Editing an antibody against a MoaD/ThiS family protein

The target is a MoaD/ThiS family protein from Ignisphaera aggregans: MRLKIKLFSVYKEAFGLHEITVELHANEITVENLINTLATISAKFNKIVKEFPPAILVNGLPLQKSDKIYGDCEVVLFPPASGGFLVKSFSSLRGTSNSKIS

The starting antibody Fv, with heavy and light chains each numbered sequentially: VH: EVQLVESGAEVKKPGASVKVSCKASGYSFEISTIHWVRQAPGQRLEWMGWIRINSGETKYSQKFQDRVTITRDTSASTAYMELSSLRSEDTAIYYCAREKVNIKPEGSNHWGSALYYWGQGTLVTVSS VL: QSALTQPASVSGSPGQSITISCTGTSSDVGGYYGVSWFQQHPGKAPKLMLYDVSRRPSGVSSRFSGSKSGNTASLTISGLQAEDEADYYCSSYVSEYTYVFGGGTKLTVL

In silico complex, binder last:
Amino acid sequence: MRLKIKLFSVYKEAFGLHEITVELHANEITVENLINTLATISAKFNKIVKEFPPAILVNGLPLQKSDKIYGDCEVVLFPPASGGFLVKSFSSLRGTSNSKIS
Amino acid sequence: EVQLVESGAEVKKPGASVKVSCKASGYSFEISTIHWVRQAPGQRLEWMGWIRINSGETKYSQKFQDRVTITRDTSASTAYMELSSLRSEDTAIYYCAREKVNIKPEGSNHWGSALYYWGQGTLVTVSS
Amino acid sequence: QSALTQPASVSGSPGQSITISCTGTSSDVGGYYGVSWFQQHPGKAPKLMLYDVSRRPSGVSSRFSGSKSGNTASLTISGLQAEDEADYYCSSYVSEYTYVFGGGTKLTVL
Repeated sequence: MRLKIKLFSVYKEAFGLHEITVELHANEITVENLINTLATISAKFNKIVKEFPPAILVNGLPLQKSDKIYGDCEVVLFPPASGGFLVKSFSSLRGTSNSKIS
Repeated sequence: EVQLVESGAEVKKPGASVKVSCKASGYSFEISTIHWVRQAPGQRLEWMGWIRINSGETKYSQKFQDRVTITRDTSASTAYMELSSLRSEDTAIYYCAREKVNIKPEGSNHWGSALYYWGQGTLVTVSS
Repeated sequence: QSALTQPASVSGSPGQSITISCTGTSSDVGGYYGVSWFQQHPGKAPKLMLYDVSRRPSGVSSRFSGSKSGNTASLTISGLQAEDEADYYCSSYVSEYTYVFGGGTKLTVL
């Protein structure tokens, strides 16, 4: 399966990219196993997700850790709206130019 | 980090079978493909086959398809290669290997794939 | 599928550059799929030095570079060092994660 993953905020900073494509040798994966897989690829991401677990959309639908992702799809990783740190991070990023952030 | 640890060296008689294990560590085992590659003394690397850990689907090289069976135990994070009807020319080091999870930036032309992680190898000696 | 063709041996002196060739067909080396290069020291597992023709894994020296023209891939080692003395194998991804290997090249550093 191939996943197009859009990365926002601290998750984008961990990979240095707005969007990545990941090829997995499976037809399904849990949200949790996907996050753990990305953590094996990036040490920065591994550190960040332990402190700030991401919210996840799959083809626009919110999923929980135990939910499964099927087939080729779009995944969005972003900070949860209710997190105090993540709210501060969003406010800080919105105050800077797009050319500096992207 | 990904590590592949294989079972110890084995000595077999012609006509016997051997089963080599490959224990993986790391979070990506269930979404990976494990390959088996052998190398006879002084010879080239020879691809034998693979198993997709998630589905259990296998593909074998035509040379080995009648004698090789590749299996896995997902709960033990372990893949197995069994070679039957052993001959003296089957004396070789047997490696397990796997690809790295491929990440590409948007706009890449094609997928590169390579055997990135290797076990230490298992020497199988077949002698009469 | 037949093995990819490599020279049996190459040699060079410390500080020189050497090139190892790997020739296949339009269905492997000459196709859309990537070419990999492995270094193997005696008694050790192969180590990936290059993949997708010219990409280096993390921790591999920039002295190792790769290229492809038609059905021939090349590994170039610049600034040759004693520890580069090893066997070198090319490999081509064919399809469905199937691989073909070259016969290997023994590099001697004189």

The structures and binding effects described here are computed predictions, plausible but unmeasured.

What happens when heavy Ile31 goes to Val and heavy Arg52 to Lys? The pair is expected to help. In CDR-H1, Val31 still rests against target Leu24, Ala26 and Ile29 and keeps its backbone hydrogen bond to His25, though the shorter side chain gives up Thr37. Neither residue at heavy 52 holds a lasting contact. Elsewhere, heavy Asn54 bonds to the backbone of target Asn27 and heavy Ile103 reaches Phe15, while light Tyr97 loses its bond to His25. Credit cannot be divided between the edits, and both enter the baseline, the best design so far.

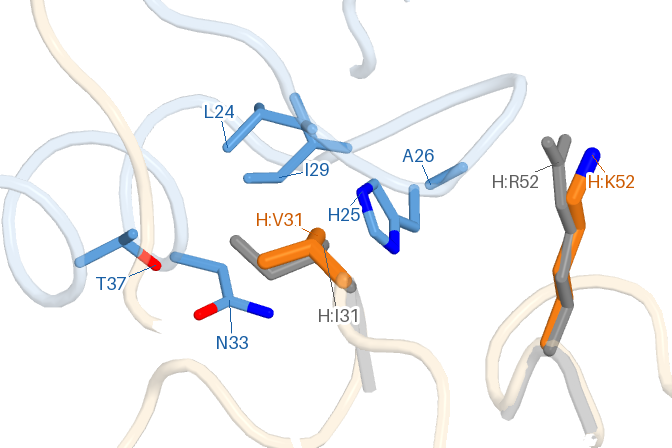
Heavy Ile31 to Val and Arg52 to Lys near target Leu24, His25, Ala26 and Ile29, with old side chains gray, new ones orange and target residues blue. Only one of the repeated predictions is pictured each time, with dashes for its possible hydrogen bonds; the discussion ignores those that don't recur across predictions.

How does a trial of heavy Val31 to Ile, Lys52 to Gly and Ile103 to Val fare? It is expected to hurt badly. In the baseline, heavy Ile103 in CDR-H3 lies against hydrophobic target Phe15, Val22 and Ile41. The variant has no reliable placement on the target, so the cause cannot be traced.

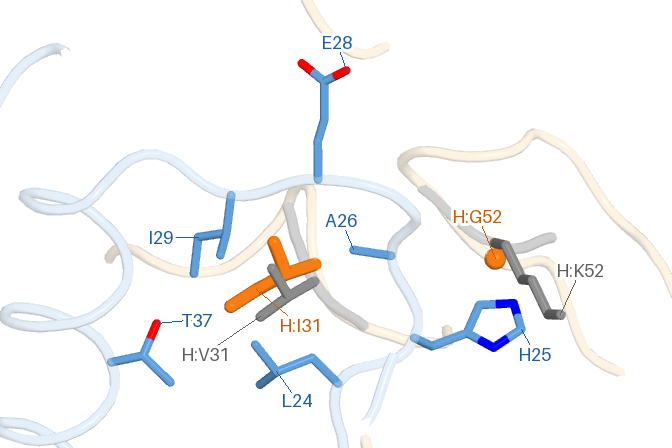
Heavy Val31 to Ile and Lys52 to Gly, with target Leu24, Ala26, Ile29 and Thr37.

What about heavy Tyr27 to His with Ile103 to Asp? This is expected to hurt severely, and the model settles on no clear binding position. Heavy Tyr27 normally leans on target Asn36. Putting a charged Asp into the greasy patch that heavy Ile103 occupies is a plausible cause, although it is not tested alone.

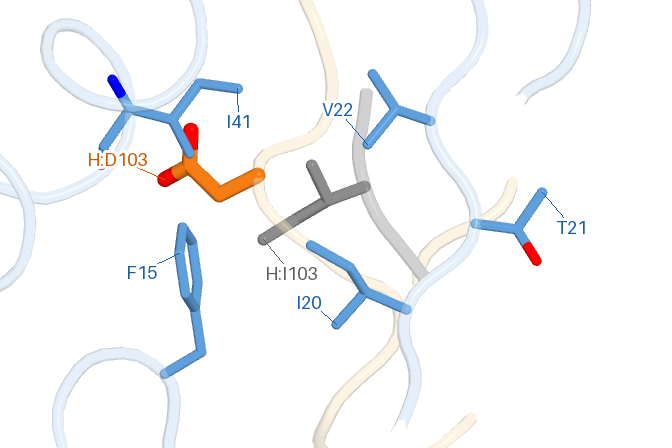
Heavy Ile103 to Asp, laid onto the baseline's pose, with target Phe15, Ile20, Val22 and Ile41.

What comes of heavy Glu30 to Thr and Asn102 to Val? Together they are expected to hurt a great deal. Baseline heavy Glu30 hydrogen bonds to target Asn33, and heavy Asn102 pairs backbone to backbone with target Glu23. The shorter Thr might miss Asn33, but the variant's placement is too uncertain to tell.

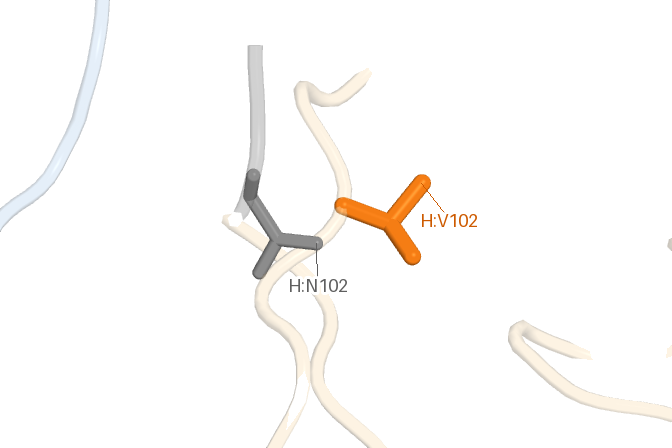
Heavy Asn102 to Val, laid onto the baseline's pose, with no target residue near enough to draw.

And heavy Ser28 to Glu with Lys52 to Ser? These edits are expected to hurt. Heavy Ser28 only grazes Thr37 and Thr40 on a target helix, and heavy Lys52 has no regular partner. With no dependable model of the new complex, the contacts leave the loss unexplained.

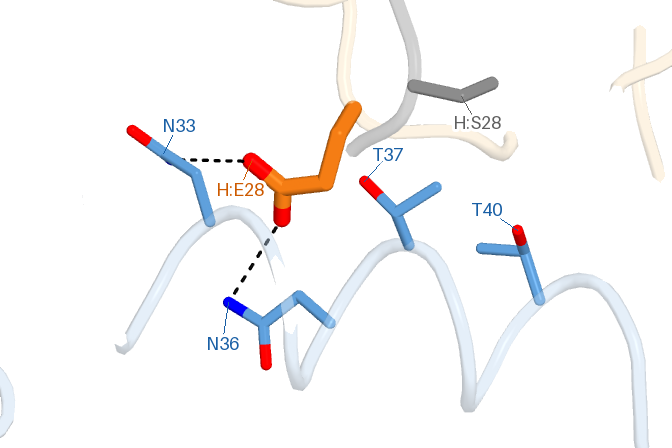
Heavy Ser28 to Glu, with target Asn33, Asn36, Thr37 and Thr40.

Where do heavy Val31 to Ala and Glu99 to Pro lead? They are expected to hurt sharply, and no convincing complex emerges. Ala offers less surface to target Leu24, Ala26 and Ile29. Heavy Glu99 merely brushes target His25, but Pro could distort the base of CDR-H3. Either might be responsible.

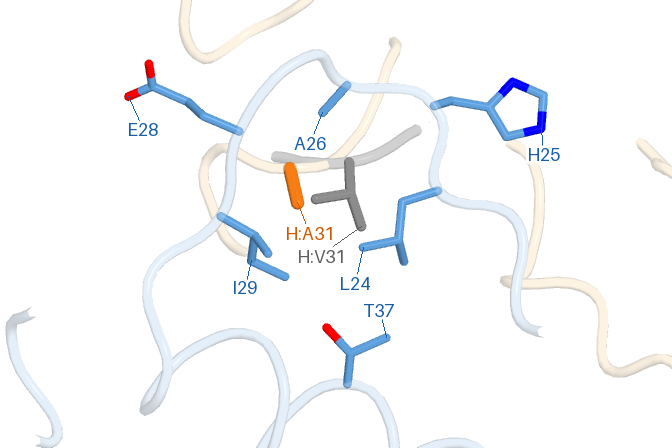
Heavy Val31 to Ala, with target Leu24, Ala26 and Ile29.

What does heavy Glu30 to Asp with Val31 to Ile do? The combination is expected to hurt. Heavy Ile31 regains target Thr37, but Asp30, a carbon shorter than Glu, loses the hydrogen bond to target Asn33 and only skims it, His25 and Ala26. Reach at heavy 30 may matter, though the accompanying edit prevents a firm conclusion.

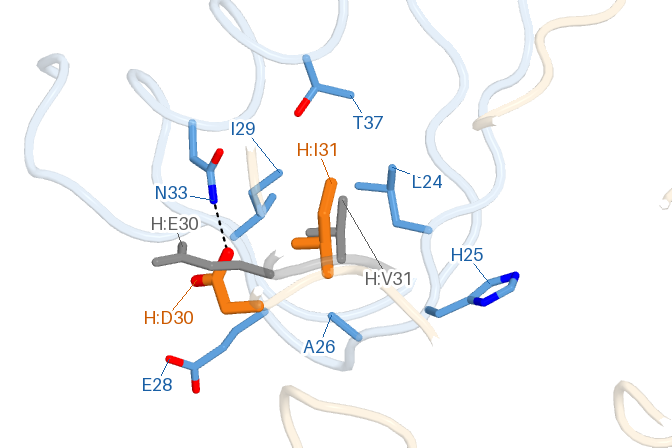
Heavy Glu30 to Asp and Val31 to Ile, with target His25, Ala26, Asn33 and Thr37.

What follows from heavy Thr33 to Ile and Pro105 to Ala? They are expected to make little difference. Heavy Ile33 still touches target His25 but loses the hydrogen bonds Thr makes there, and heavy Ala105 sits against target Leu17 as Pro does. Heavy Ser28 gains Thr37 and heavy Asn102 adds a bond to Glu23, perhaps offsetting these and other losses. The baseline stands.

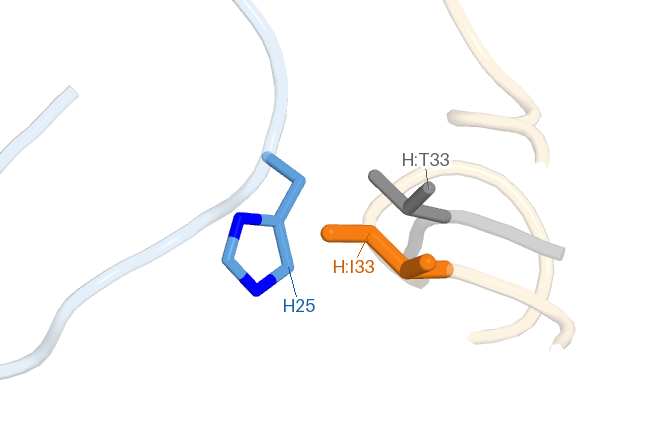
Heavy Thr33 to Ile beside target His25.

How do heavy Lys100 to Arg, Asn102 to Pro and Ile103 to Val work out? This trio in CDR-H3 is expected to help. Heavy Arg100 reaches target Ile41, where Lys has no stable contact. Heavy Pro102 keeps the backbone bond to target Glu23 and also presses against that residue, and its ring may steady the loop. Heavy Val103 stays on target Ile41, trading Phe15 and Val22 for Ile20, while heavy Val101 picks up Val22. So Val103, part of an earlier large loss, is acceptable in this company. All three edits are kept.

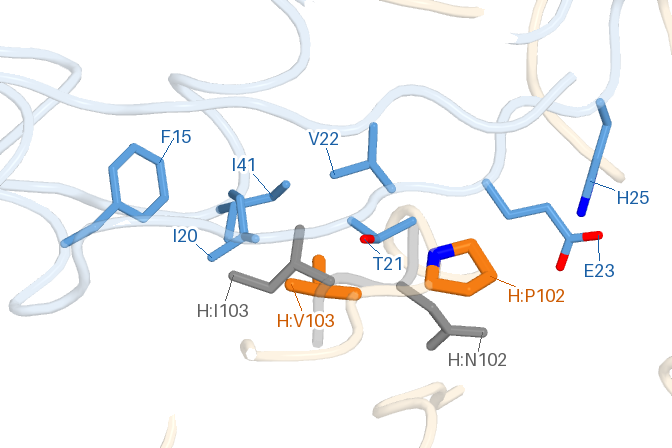
Heavy Asn102 to Pro and Ile103 to Val, with target Ile20, Val22, Glu23 and Ile41.

What is the effect of heavy Val101 to Pro with light Tyr97 to Arg? It is expected to hurt. Heavy Pro101 shifts from target Val22 and Thr37 to Leu24 and Ile41. Light Arg97 turns the hydrogen bond to target Glu23 into a salt bridge and still bonds to His25. These contacts do not explain the loss, though consecutive prolines might strain the loop.

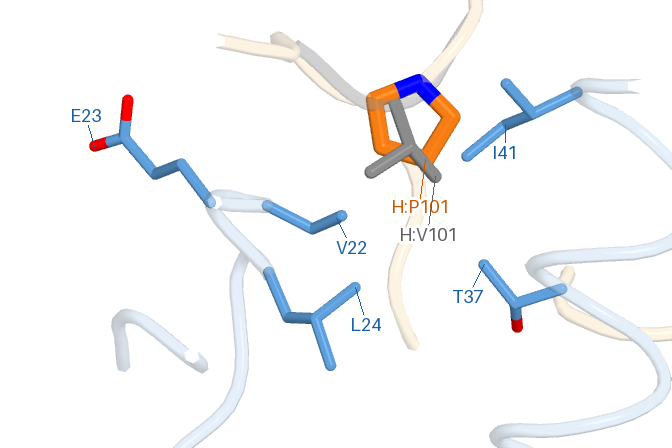
Heavy Val101 to Pro, with target Val22, Leu24, Thr37 and Ile41.

Suppose heavy Asn54 goes to Phe and light Val94 to Ala? The edits are expected to help, and both join the baseline. In CDR-H2, heavy Asn54 rests only on target Ala26, whereas the broad Phe ring spreads across Ala26, Asn27 and Glu28. Light 94 has no persistent contact either way, and light Tyr97 loses its bond to target His25. The wider packing is the likelier source of the gain, but it is not isolated.

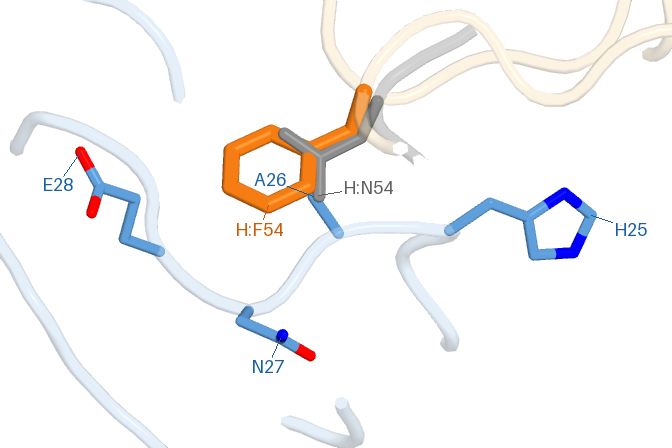
Heavy Asn54 to Phe, with target Ala26, Asn27 and Glu28.

What results from heavy Tyr27 to Arg and Pro105 to Glu? This trial is expected to help. Heavy Arg27 lies on target Asn36 as Tyr does. Heavy Glu105 retains target Leu17 and extends to the target's C-terminal end, touching Ile101 and hydrogen bonding to Ser99. Light Arg55 also bonds to Ser99, and heavy Lys52 meets target His25. These additions may account for the gain, and both edits carry forward.

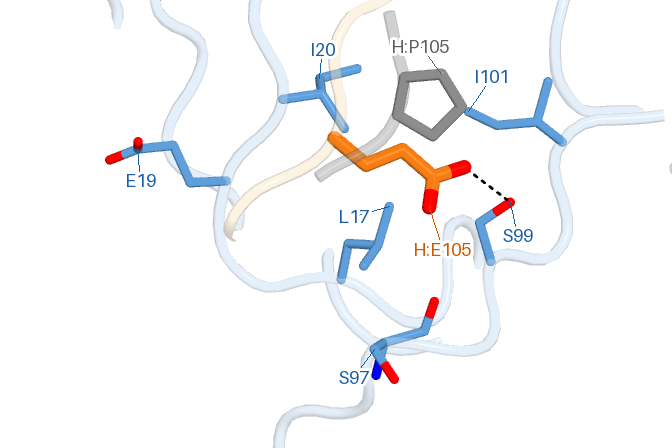
Heavy Pro105 to Glu, with target Leu17, Ser99 and Ile101.

What does heavy Gly112 to Ile do on its own? It is expected to help, and becomes part of the baseline. Neither residue keeps in touch with the target, so the effect is probably indirect, perhaps a stiffer CDR-H3 once the flexible Gly is gone. Heavy Arg100 now bonds to the backbone of target Ile41, and heavy Val101 packs against that residue. The gain comes despite lost hydrogen bonds from heavy Thr33 to target His25 and heavy Glu105 to Ser99, and a lost contact between heavy Tyr116 and Ser102.

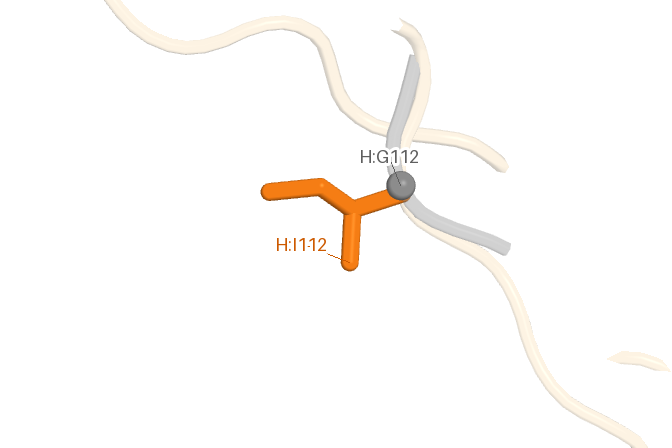
Heavy Gly112 to Ile, with no target residue near enough to draw.

How about heavy Arg27 to Leu? Predicted binding hardly changes. Leu lies against target Asn36 just as Arg does, suggesting that this contact needs no positive charge. The baseline keeps Arg.

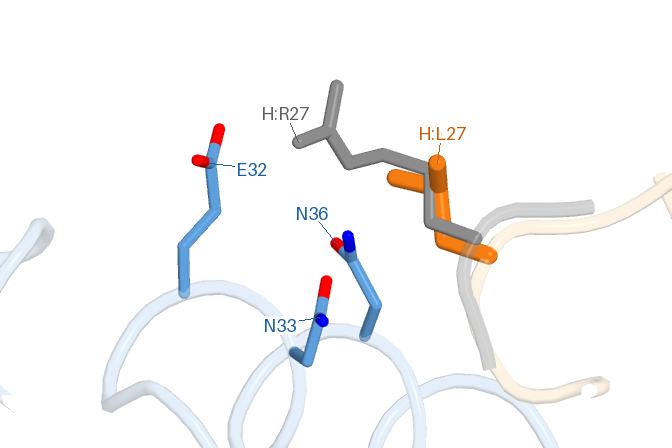
Heavy Arg27 to Leu, with target Glu32, Asn33 and Asn36.

What if light Tyr97 goes to Phe? The edit is expected to be about neutral and is not adopted. By now light Tyr97 makes only glancing contact with target Glu23, and Phe makes no sustained contact. The hydroxyl appears to contribute little in this baseline.

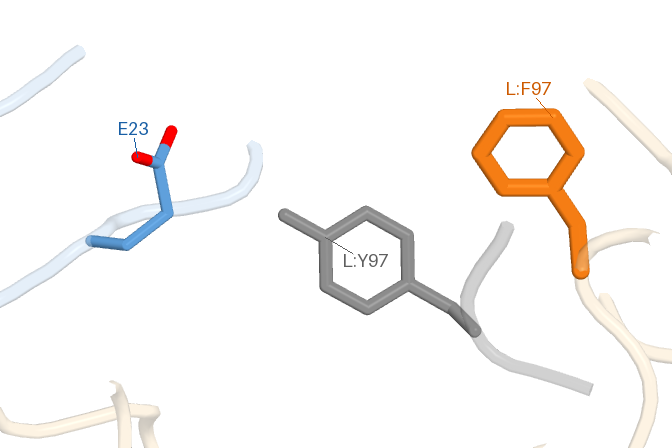
Light Tyr97 to Phe beside target Glu23.

What becomes of heavy Pro102 to Ala with light Ser58 to Gly? They are expected neither to help nor to hurt appreciably. Heavy Ala102 loses the packing on target Glu23 but keeps the backbone bond, and light Gly58 gives up a faint touch on target Ala43. Heavy Val31 recovers target Leu24 and its backbone bond to His25. Pro102 seems replaceable here, but the baseline is unchanged.

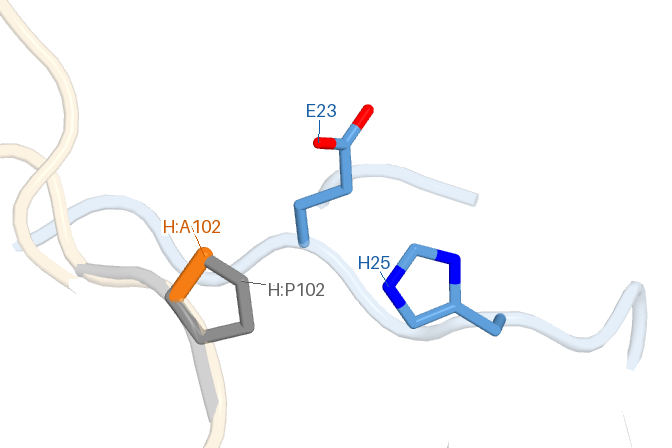
Heavy Pro102 to Ala, with target Glu23 and His25.

What does heavy Arg27 to Leu do alongside heavy Tyr117 to Glu? The pair is expected to hurt greatly. Heavy Leu27 still meets target Asn36 and is neutral alone, which points to Glu117. Heavy Tyr117 only just reaches target Thr40, yet in the variant heavy Val31 slips from target Ala26 and Ile29 to Leu24, and heavy Phe54 loses Glu28. The aromatic ring at the base of CDR-H3 may support the surrounding loops in a way Glu cannot.

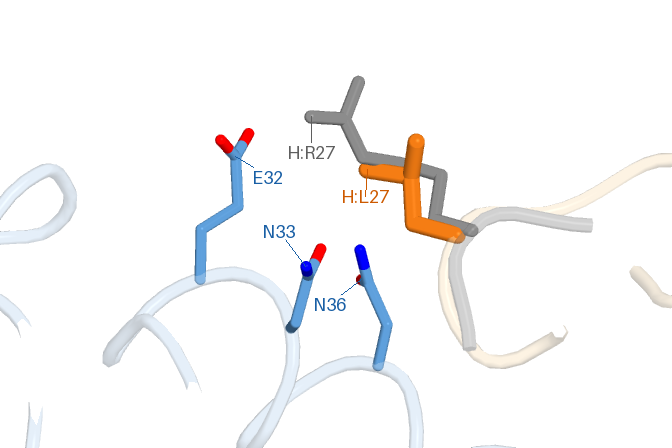
Heavy Arg27 to Leu, with target Glu32, Asn33 and Asn36.

The best design overall is the baseline reached with heavy Gly112 to Ile. It carries heavy Arg27, Val31, Lys52, Phe54, Arg100, Pro102, Val103, Glu105 and Ile112, plus light Ala94. Its interface is modelled with confidence, and its predicted binding is far better than the start's.

Its sequence is: VH: EVQLVESGAEVKKPGASVKVSCKASGRSFEVSTIHWVRQAPGQRLEWMGWIKIFSGETKYSQKFQDRVTITRDTSASTAYMELSSLRSEDTAIYYCARERVPVKEEGSNHWISALYYWGQGTLVTVSS VL: QSALTQPASVSGSPGQSITISCTGTSSDVGGYYGVSWFQQHPGKAPKLMLYDVSRRPSGVSSRFSGSKSGNTASLTISGLQAEDEADYYCSSYASEYTYVFGGGTKLTVL

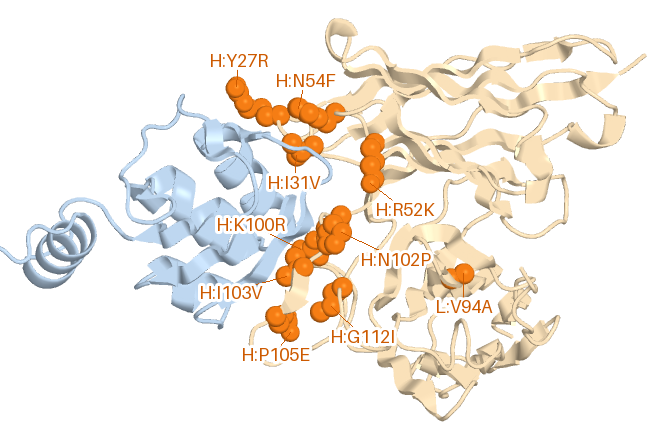
The whole final complex, with the target pale blue, the binder pale orange and side chains that differ from the start as orange spheres.

The predictions favor a binder whose CDR-H3 runs along the target's strand, with the backbones of heavy 102, 104 and 106 bonded to target Glu23, Thr21 and Glu19. Heavy Trp111 lays a large ring over target Arg2 and Thr21 to Glu23, though it is never varied. Branched hydrophobic residues at heavy 101 and 103 suit target Thr37, Ile20 and Ile41, and Arg at heavy 100 reaches the backbone of Thr40 and Ile41. Around target Ala26, the favored choices are Val at heavy 31 and aromatic Phe at heavy 54. Ile is preferred to Gly at heavy 112, while heavy 27 accepts Arg or Leu and light 97 Tyr or Phe.

The predictions argue against replacing heavy Tyr117 with Glu. More tentatively, since these edits come only in combinations, they disfavor Asp at heavy 103, Pro at heavy 99 or 101, Ala at heavy 31, and shortening heavy Glu30 or Lys52.